# Side-chain replacements in a minibinder against a winged helix-turn-helix regulator

A binder to a helical protein surface must cover exposed nonpolar side chains without burying nearby charged groups that lack a partner. The target here, a winged helix-turn-helix transcriptional regulator from an Acidimicrobiia bacterium, posed this problem with a sequence that interleaves aromatic and aliphatic residues with acidic and basic ones.

Target sequence: MDHLDEALRGISDPIRRRILTLLRDKELAAGAIAEEFEVTRPAISHHLRVLRESGLVAERRNGQNRMYSANREGIEVLKEWFHSFFPIDDHVDRESGT

Starting minibinder, 93 residues: SLNISPELKDKIIIAMLDTIMELLDEYEKELKKAKNEKEILKVLKKIEKDFRKLALKKIIENYGDEISVEEARKLVDKVVNGGLIKFLKELLQ

Here is the predicted structure of the unmutated complex.
């Protein structure tokens, strides 16, 4: 419950959703993320903190820099919740057949 | 039956979730003004209508090289017909 509630809070903001999309296939420092959105570094740092606390973003130290990437475990929580209501495969008949 | 990779399926689910969250943000004022379940349902039906168009657009914009419009529409229809309104009600509780 808390993990799902935290993840949903994490994606409630349009900027945070776009940050997650940017980080899906990349690992970036906060400055590089800020450049993509033309917002201040403190604003991006705030969003990254909320995403990290929500379990959606992972932080890794690379020397003096902090690098950010999508947290696979947190993304899986959202995917499992969504999928449980809307199975997107060819199994619709198995659930109705019982 | 859609024959798409597990990786593409995951990406499409995230695009659909993104679309839902964008629509909830867009309709936030109308949802706050709704005084009863009937008025909430009216707003959710607007969201459902917009979701069908916007989710399809987002999927094709991002993954049109990997999925046809007809295949993407089937996925969107499965979500809508699978209980999108019920899902939205639970999200708002």
């Amino acid at each position: 419950m808390d993990h799902l509630d935290e993840a949903l809070r994490g994606i409630s903001d349009p900027i945070r959703r776009r940050i997650l999309t940017l980080l899906r296939d990349k690992e970036l420092a906060a400055g590089a993320i800020a450049e993509e959105f033309e917002v201040t570094r403190p604003a991006i740092s705030h969003h990254l903190r909320v995403l990290r606390e929500s379990g959606l973003v992972a932080e890794r130290r690379n020397g003096q820099n902090r690098m950010y990437s999508a947290n696979r475990e947190g993304i899986e929580v959202l995917k499992e919740w969504f999928h449980s209501f809307f199975p997107i495969d060819d199994h619709v008949d198995r659930e109705s057949g019982t | 039956s859609l024959n798409i990779s597990p990786e593409l399926k995951d990406k499409i689910i995230i695009a659909m979730l993104d679309t839902i969250m964008e629509l909830l943000d867009e309709y936030e004022k109308e949802l706050k003004k709704a005084k009863n379940e009937k008025e909430i349902l009216k707003v959710l039906k607007k969201i459902e209508k917009d979701f069908r168009k916007l989710a399809l657009k987002k999927i094709i914009e991002n993954y049109g090289d990997e999925i046809s419009v007809e295949e993407a529409r089937k996925l969107v229809d499965k979500v809508v017909n699978g209980g999108l309104i019920k899902f939205l009600k639970e999200l708002l509780q």

All structures and outcomes below were computed, and none was tested in the laboratory. Each round made one or more replacements in the binder and compared the variant with the parent, the best design up to that point. The first parent was the starting design, which could not be placed reliably on the target.

## Round 1. D10S+M21E

D10S+M21E was predicted to impair binding. The pair removed a negative charge from one position in the binder's helix 1 and introduced one in place of methionine at another. Neither parent nor variant docked convincingly, so contacts offered no explanation.

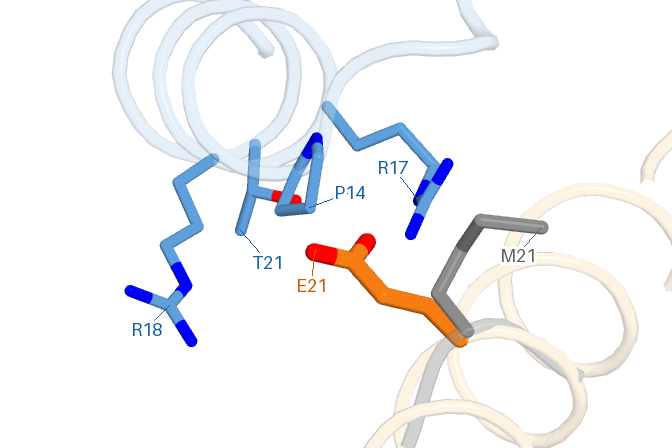
M21E near target Pro14, Arg17, Arg18 and Thr21, with the old binder laid onto the new pose (old side chain gray, new orange, target residues blue). Throughout, dashed lines are the polar contacts of just the one model drawn; some don't hold up in repeat predictions, and the text doesn't count them.

## Round 2. L2I

L2I made the design more likely to bind, by the model, and was carried forward. The variant could now be placed on the target, with Ile2, in the binder's N-terminal loop, just grazing target Val92. So faint a contact did not explain the gain.

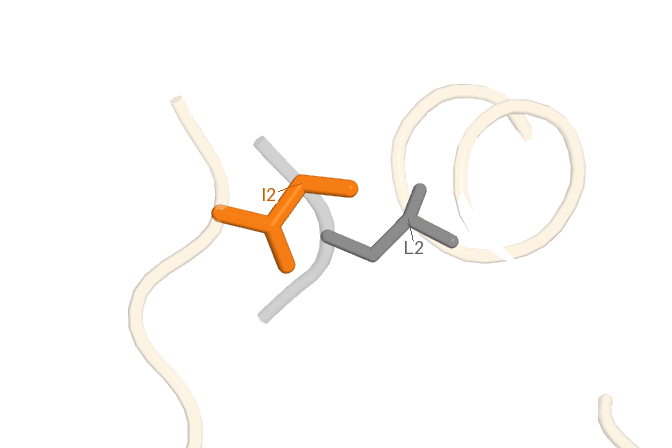
L2I, with no target residue close enough to be drawn.

## Round 3. V79M

V79M was expected to reduce affinity. Val79, in the binder's helix 3, had rested against target Phe82 and Phe86, whereas the variant had no dependable placement. A compact, branched side chain probably fitted these rings better than the longer, flexible methionine.

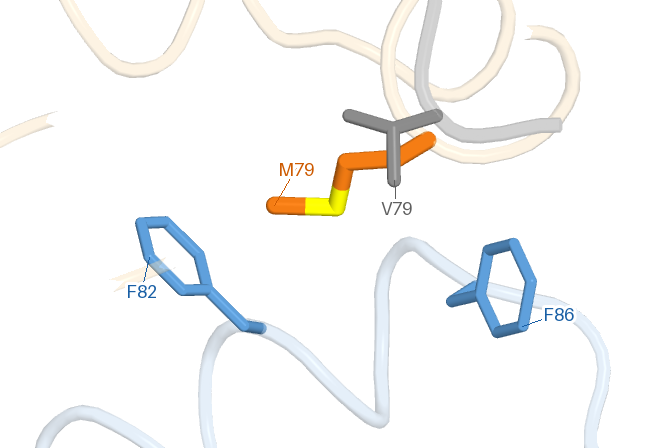
V79M with target Phe82 and Phe86.

## Round 4. F87L+E90I

F87L+E90I gave what was expected to be a weaker binder. In the binder's helix 4, Phe87 had nestled among target Trp81, Phe82, Phe85 and Phe86, and Glu90 had lain along Trp81 and Phe85. Although both new side chains were hydrophobic, the binding mode became uncertain. Their separate effects could not be resolved.

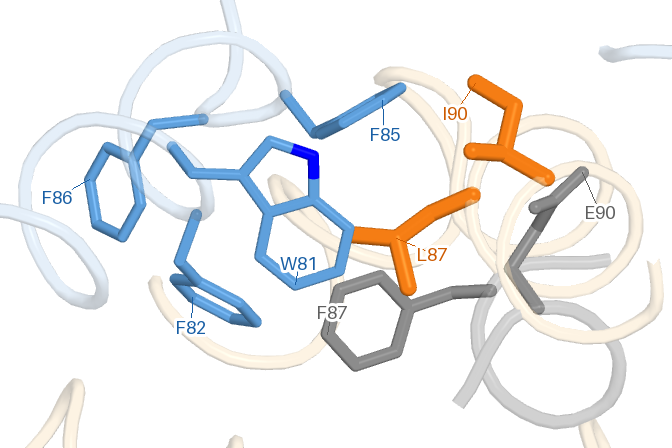
F87L+E90I with target Trp81, Phe82, Phe85 and Phe86.

## Round 5. L24Y+F87Y

With L24Y+F87Y, the design was far less likely to bind, by the model. Binder Leu24, in helix 1, had only brushed target Arg17, while binder Phe87 had occupied the aromatic cluster. No reliable complex remained. Burying a hydroxyl among those rings may have been costly, but the bulkier residue at position 24 could also have contributed.

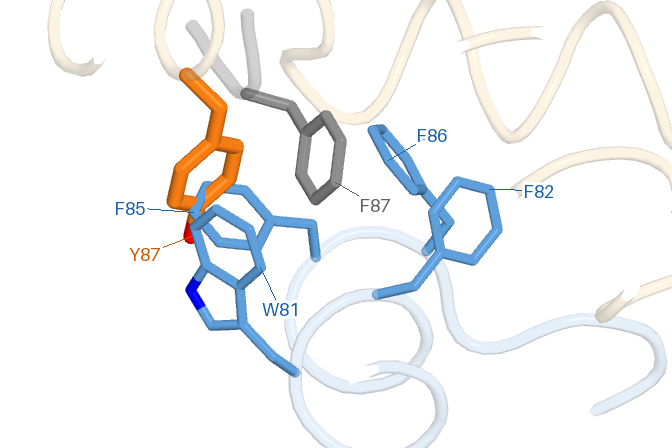
F87Y with target Trp81, Phe82, Phe85 and Phe86, the variant laid onto the earlier design's pose.

## Round 6. L17V

L17V was predicted to impair binding. Leu17, in the binder's helix 1, had leaned on target Phe82, and the valine variant lacked a well-defined placement. Valine is shorter and less favorable in a helix, so it may have supported this contact poorly.

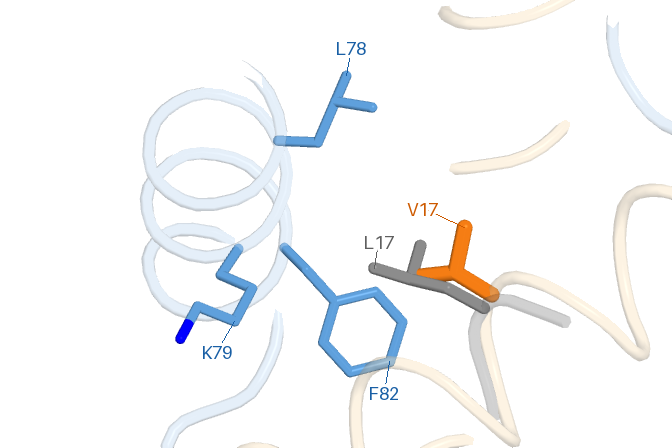
L17V with target Leu78, Lys79 and Phe82.

## Round 7. D18F+K78H

D18F+K78H was expected to enhance affinity greatly, and the variant became the parent. In the binder's helix 1, Asp18 had formed a salt bridge with target Arg24; Phe18 instead lay against target Leu20, Thr21, Arg24 and Ile75. In helix 3, Lys78 had skimmed target Phe86 and Asp89, whereas His78 sat against Phe86 and hydrogen-bonded to the backbone of target Pro87.

Binder Ile14, Met21 and Leu24 also settled against target Ile75, Leu20 and Arg17, respectively, while binder Asp25 left target Pro14. Broader nonpolar burial plausibly outweighed the lost salt bridge, though neither replacement was tested alone.

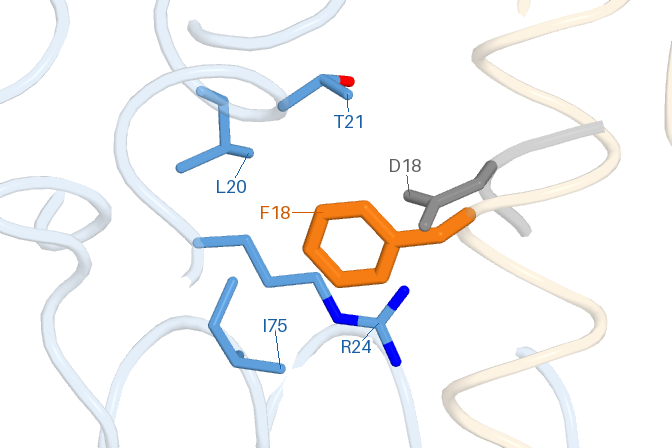
D18F with target Leu20, Thr21, Arg24 and Ile75.

## Round 8. L17D+D25A

A far weaker binder was expected from L17D+D25A. In the parent's helix 1, Leu17 had contacted target Leu78, and Asp25 had lain against target Arg18 in a salt bridge. The variant could not be docked with confidence. It both put a charge against a nonpolar surface and removed an ion pair, and either might have mattered.

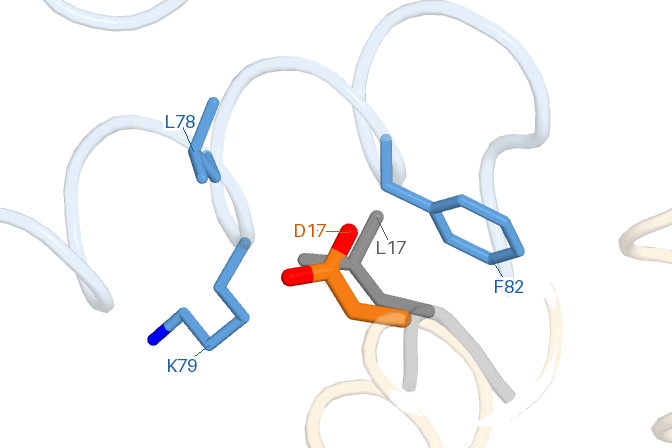
L17D with target Leu78, Lys79 and Phe82, the variant laid onto the earlier design's pose.

## Round 9. D25G

D25G left predicted binding essentially unchanged, and the parent was kept. Binder Gly25 made no persistent target contact, so the salt bridge to target Arg18 appeared dispensable, perhaps because water competes well for such pairs. This pointed to L17D as the likelier cause of the loss in round 8.

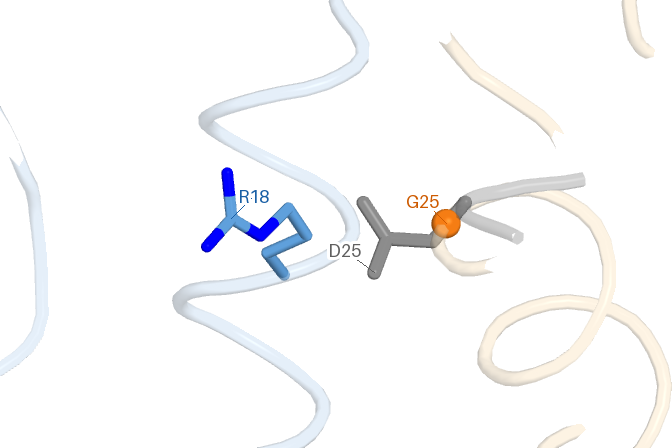
D25G with target Arg18.

## Round 10. E90F

E90F was expected to reduce affinity. Binder Glu90 had lain along target Phe85; the new ring reached target Leu8 and Trp81 instead, and binder Leu91 lost its contact with target Ile11. The added bulk seemed to rearrange the packing of helix 4 without strengthening it.

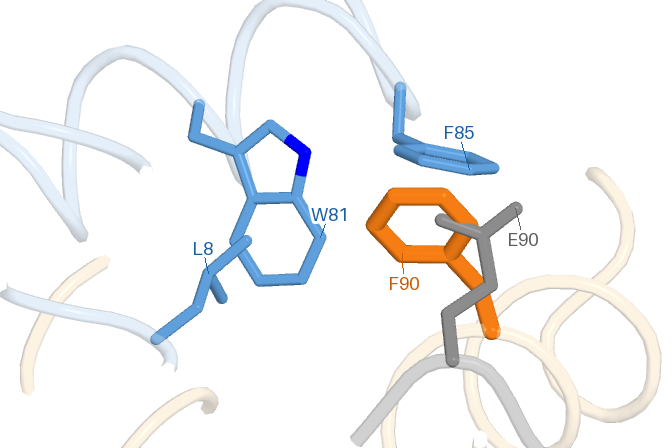
E90F with target Leu8, Trp81 and Phe85.

## Round 11. G82L

By the model, G82L made the design less likely to bind. Gly82, in the binder's helix 3, had scarcely reached target Phe86, whereas leucine pressed against it. The fuller contact did not explain the decline, although a branched side chain may have been awkward to accommodate here.

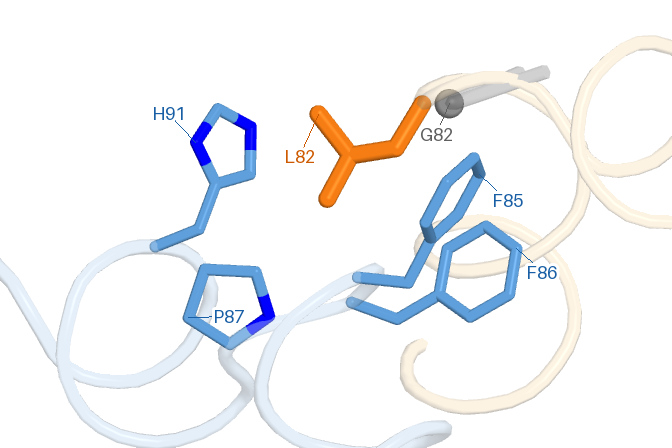
G82L with target Phe85, Phe86, Pro87 and His91.

## Round 12. K9Y

K9Y was predicted to improve binding and was retained. Lys9, in the binder's helix 1, had contacted target Ile88. Tyrosine kept that contact and added both packing and a hydrogen bond with target His83, while binder Ile13 and Leu75 lost touch with Ile88. A ring bearing a polar group appeared well suited to this partly polar patch.

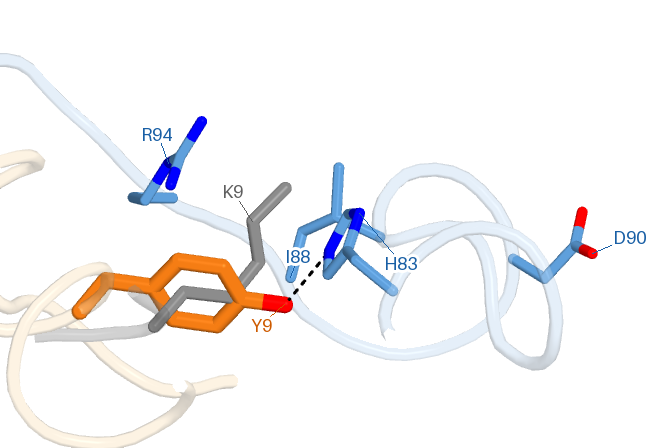
K9Y with target His83, Ile88, Asp90 and Arg94.

## Round 13. G82M

G82M had little effect on expected affinity and was not adopted. Binder Gly82 had been at the fringe of target Phe85 and Phe86, and methionine lay against target Phe86 and Pro87. Its unbranched chain may have adapted more readily than leucine, but filling this space brought no predicted benefit.

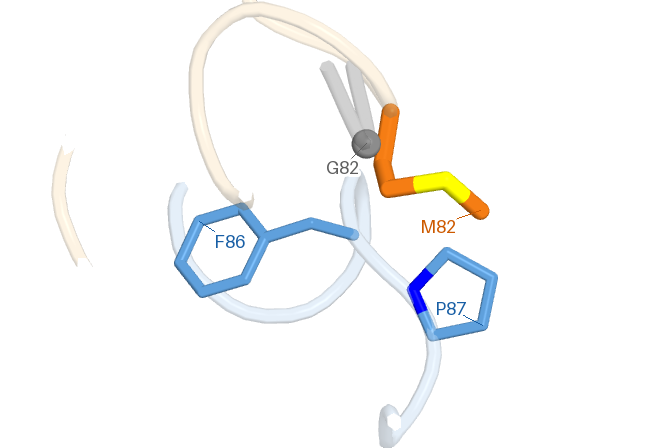
G82M with target Phe86 and Pro87.

## Round 14. K74E+F87I

K74E+F87I was about as likely to bind as the parent, by the model, and the parent stayed. In the binder's helix 3, Lys74 had made no lasting contact, and Glu74 only grazed target His91. Binder Ile87 preserved the contacts of Phe87 with target Trp81, Phe82 and Phe85. A ring therefore seemed unnecessary here, at least in this pairing, and the loss with the leucine-containing pair in round 4 remained unexplained.

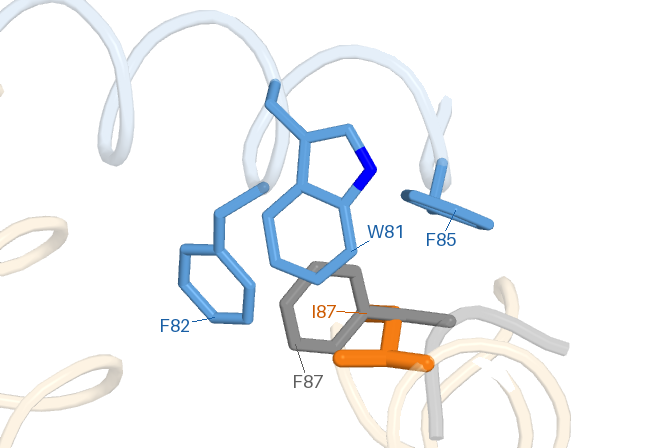
F87I with target Trp81, Phe82 and Phe85.

## Round 15. M21N

M21N was predicted to impair binding severely. Binder Met21 had covered target Arg17 and Leu20. Asparagine stayed against Arg17 and hydrogen-bonded to its backbone and to target Thr21, but no longer reached Leu20; binder Leu17 also gained contact with target Lys79. The new hydrogen bonds apparently could not repay the lost nonpolar burial and the cost of stripping water from an amide.

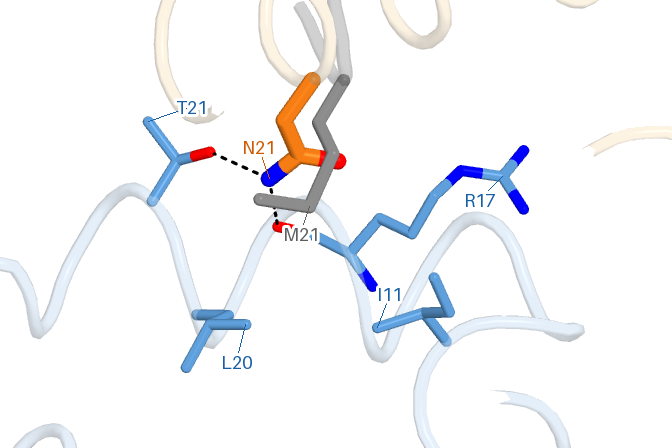
M21N with target Ile11, Arg17, Leu20 and Thr21.

## Round 16. F87H

F87H produced what was expected to be a much weaker binder. Binder His87 retained target Phe85 but lost Trp81 and Phe82. Nearby, binder Glu90 left Phe85, and binder Leu91 gained target Leu8. Together with the tolerated isoleucine and the unfavorable tyrosine-containing pair, this suggested that hydrophobicity mattered more here than aromaticity.

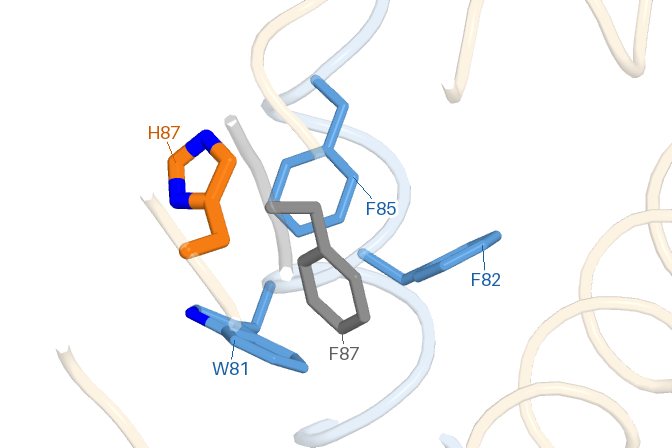
F87H with target Trp81, Phe82 and Phe85.

## Round 17. I20E

I20E was expected to reduce affinity sharply. Ile20, in the binder's helix 1, had rested on target Phe82, and the variant had no trustworthy placement. A carboxylate was probably too costly to bury against that ring.

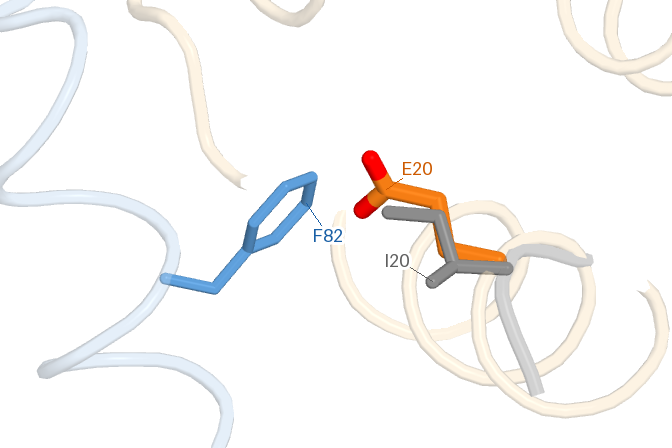
I20E with target Phe82, the variant laid onto the earlier design's pose.

## The resulting design and what the predictions favor

The best design was the parent established in round 12, carrying L2I+K9Y+D18F+K78H. It had a confidently modelled interface and was far more likely to bind than the starting design, by the model.

Final sequence: SINISPELYDKIIIAMLFTIMELLDEYEKELKKAKNEKEILKVLKKIEKDFRKLALKKIIENYGDEISVEEARKLVDHVVNGGLIKFLKELLQ

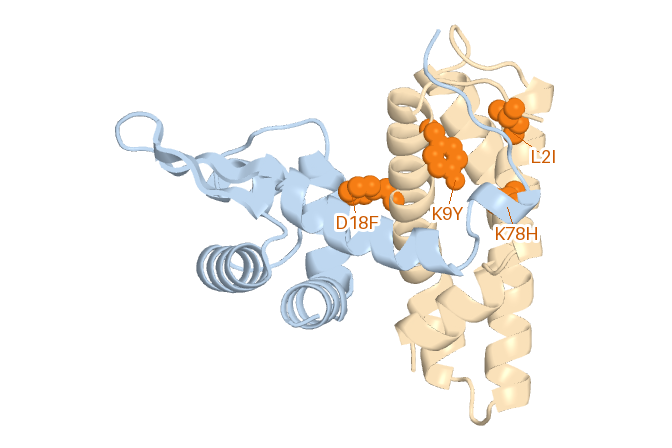
The whole final complex, with the target pale blue, the binder pale orange and side chains that differ from the start as orange spheres.

Above all, the predictions favored nonpolar cover for target Trp81, Phe82, Phe85 and Phe86. Binder Ile13, Met16, Leu17, Ile20, Val79 and Phe87 converged on target Phe82, while binder Lys86, Glu90 and Leu91 lined Trp81 or Phe85. Leucine was preferred at binder position 17, isoleucine at 20, valine at 79, and phenylalanine or possibly isoleucine at 87.

A second patch, around target Leu20 and Ile75, favored hydrophobic side chains such as binder Phe18 and Met21. At the margins, the favored designs placed polar rings: binder Tyr9 beside target His83 and Ile88, and binder His78, introduced together with Phe18, beside target Phe86 and His91. Binder Asp10 and Glu28 formed salt bridges with target Lys79 and Arg17, respectively, but their individual value was not established, and the bridge from binder Asp25 had proved expendable in the model.

The predictions argued against polar or charged side chains at binder positions 20, 21 and 87, and probably 17. They also disfavored shortening binder Leu17 and adding bulk as methionine at 79, leucine at 82 or phenylalanine at 90.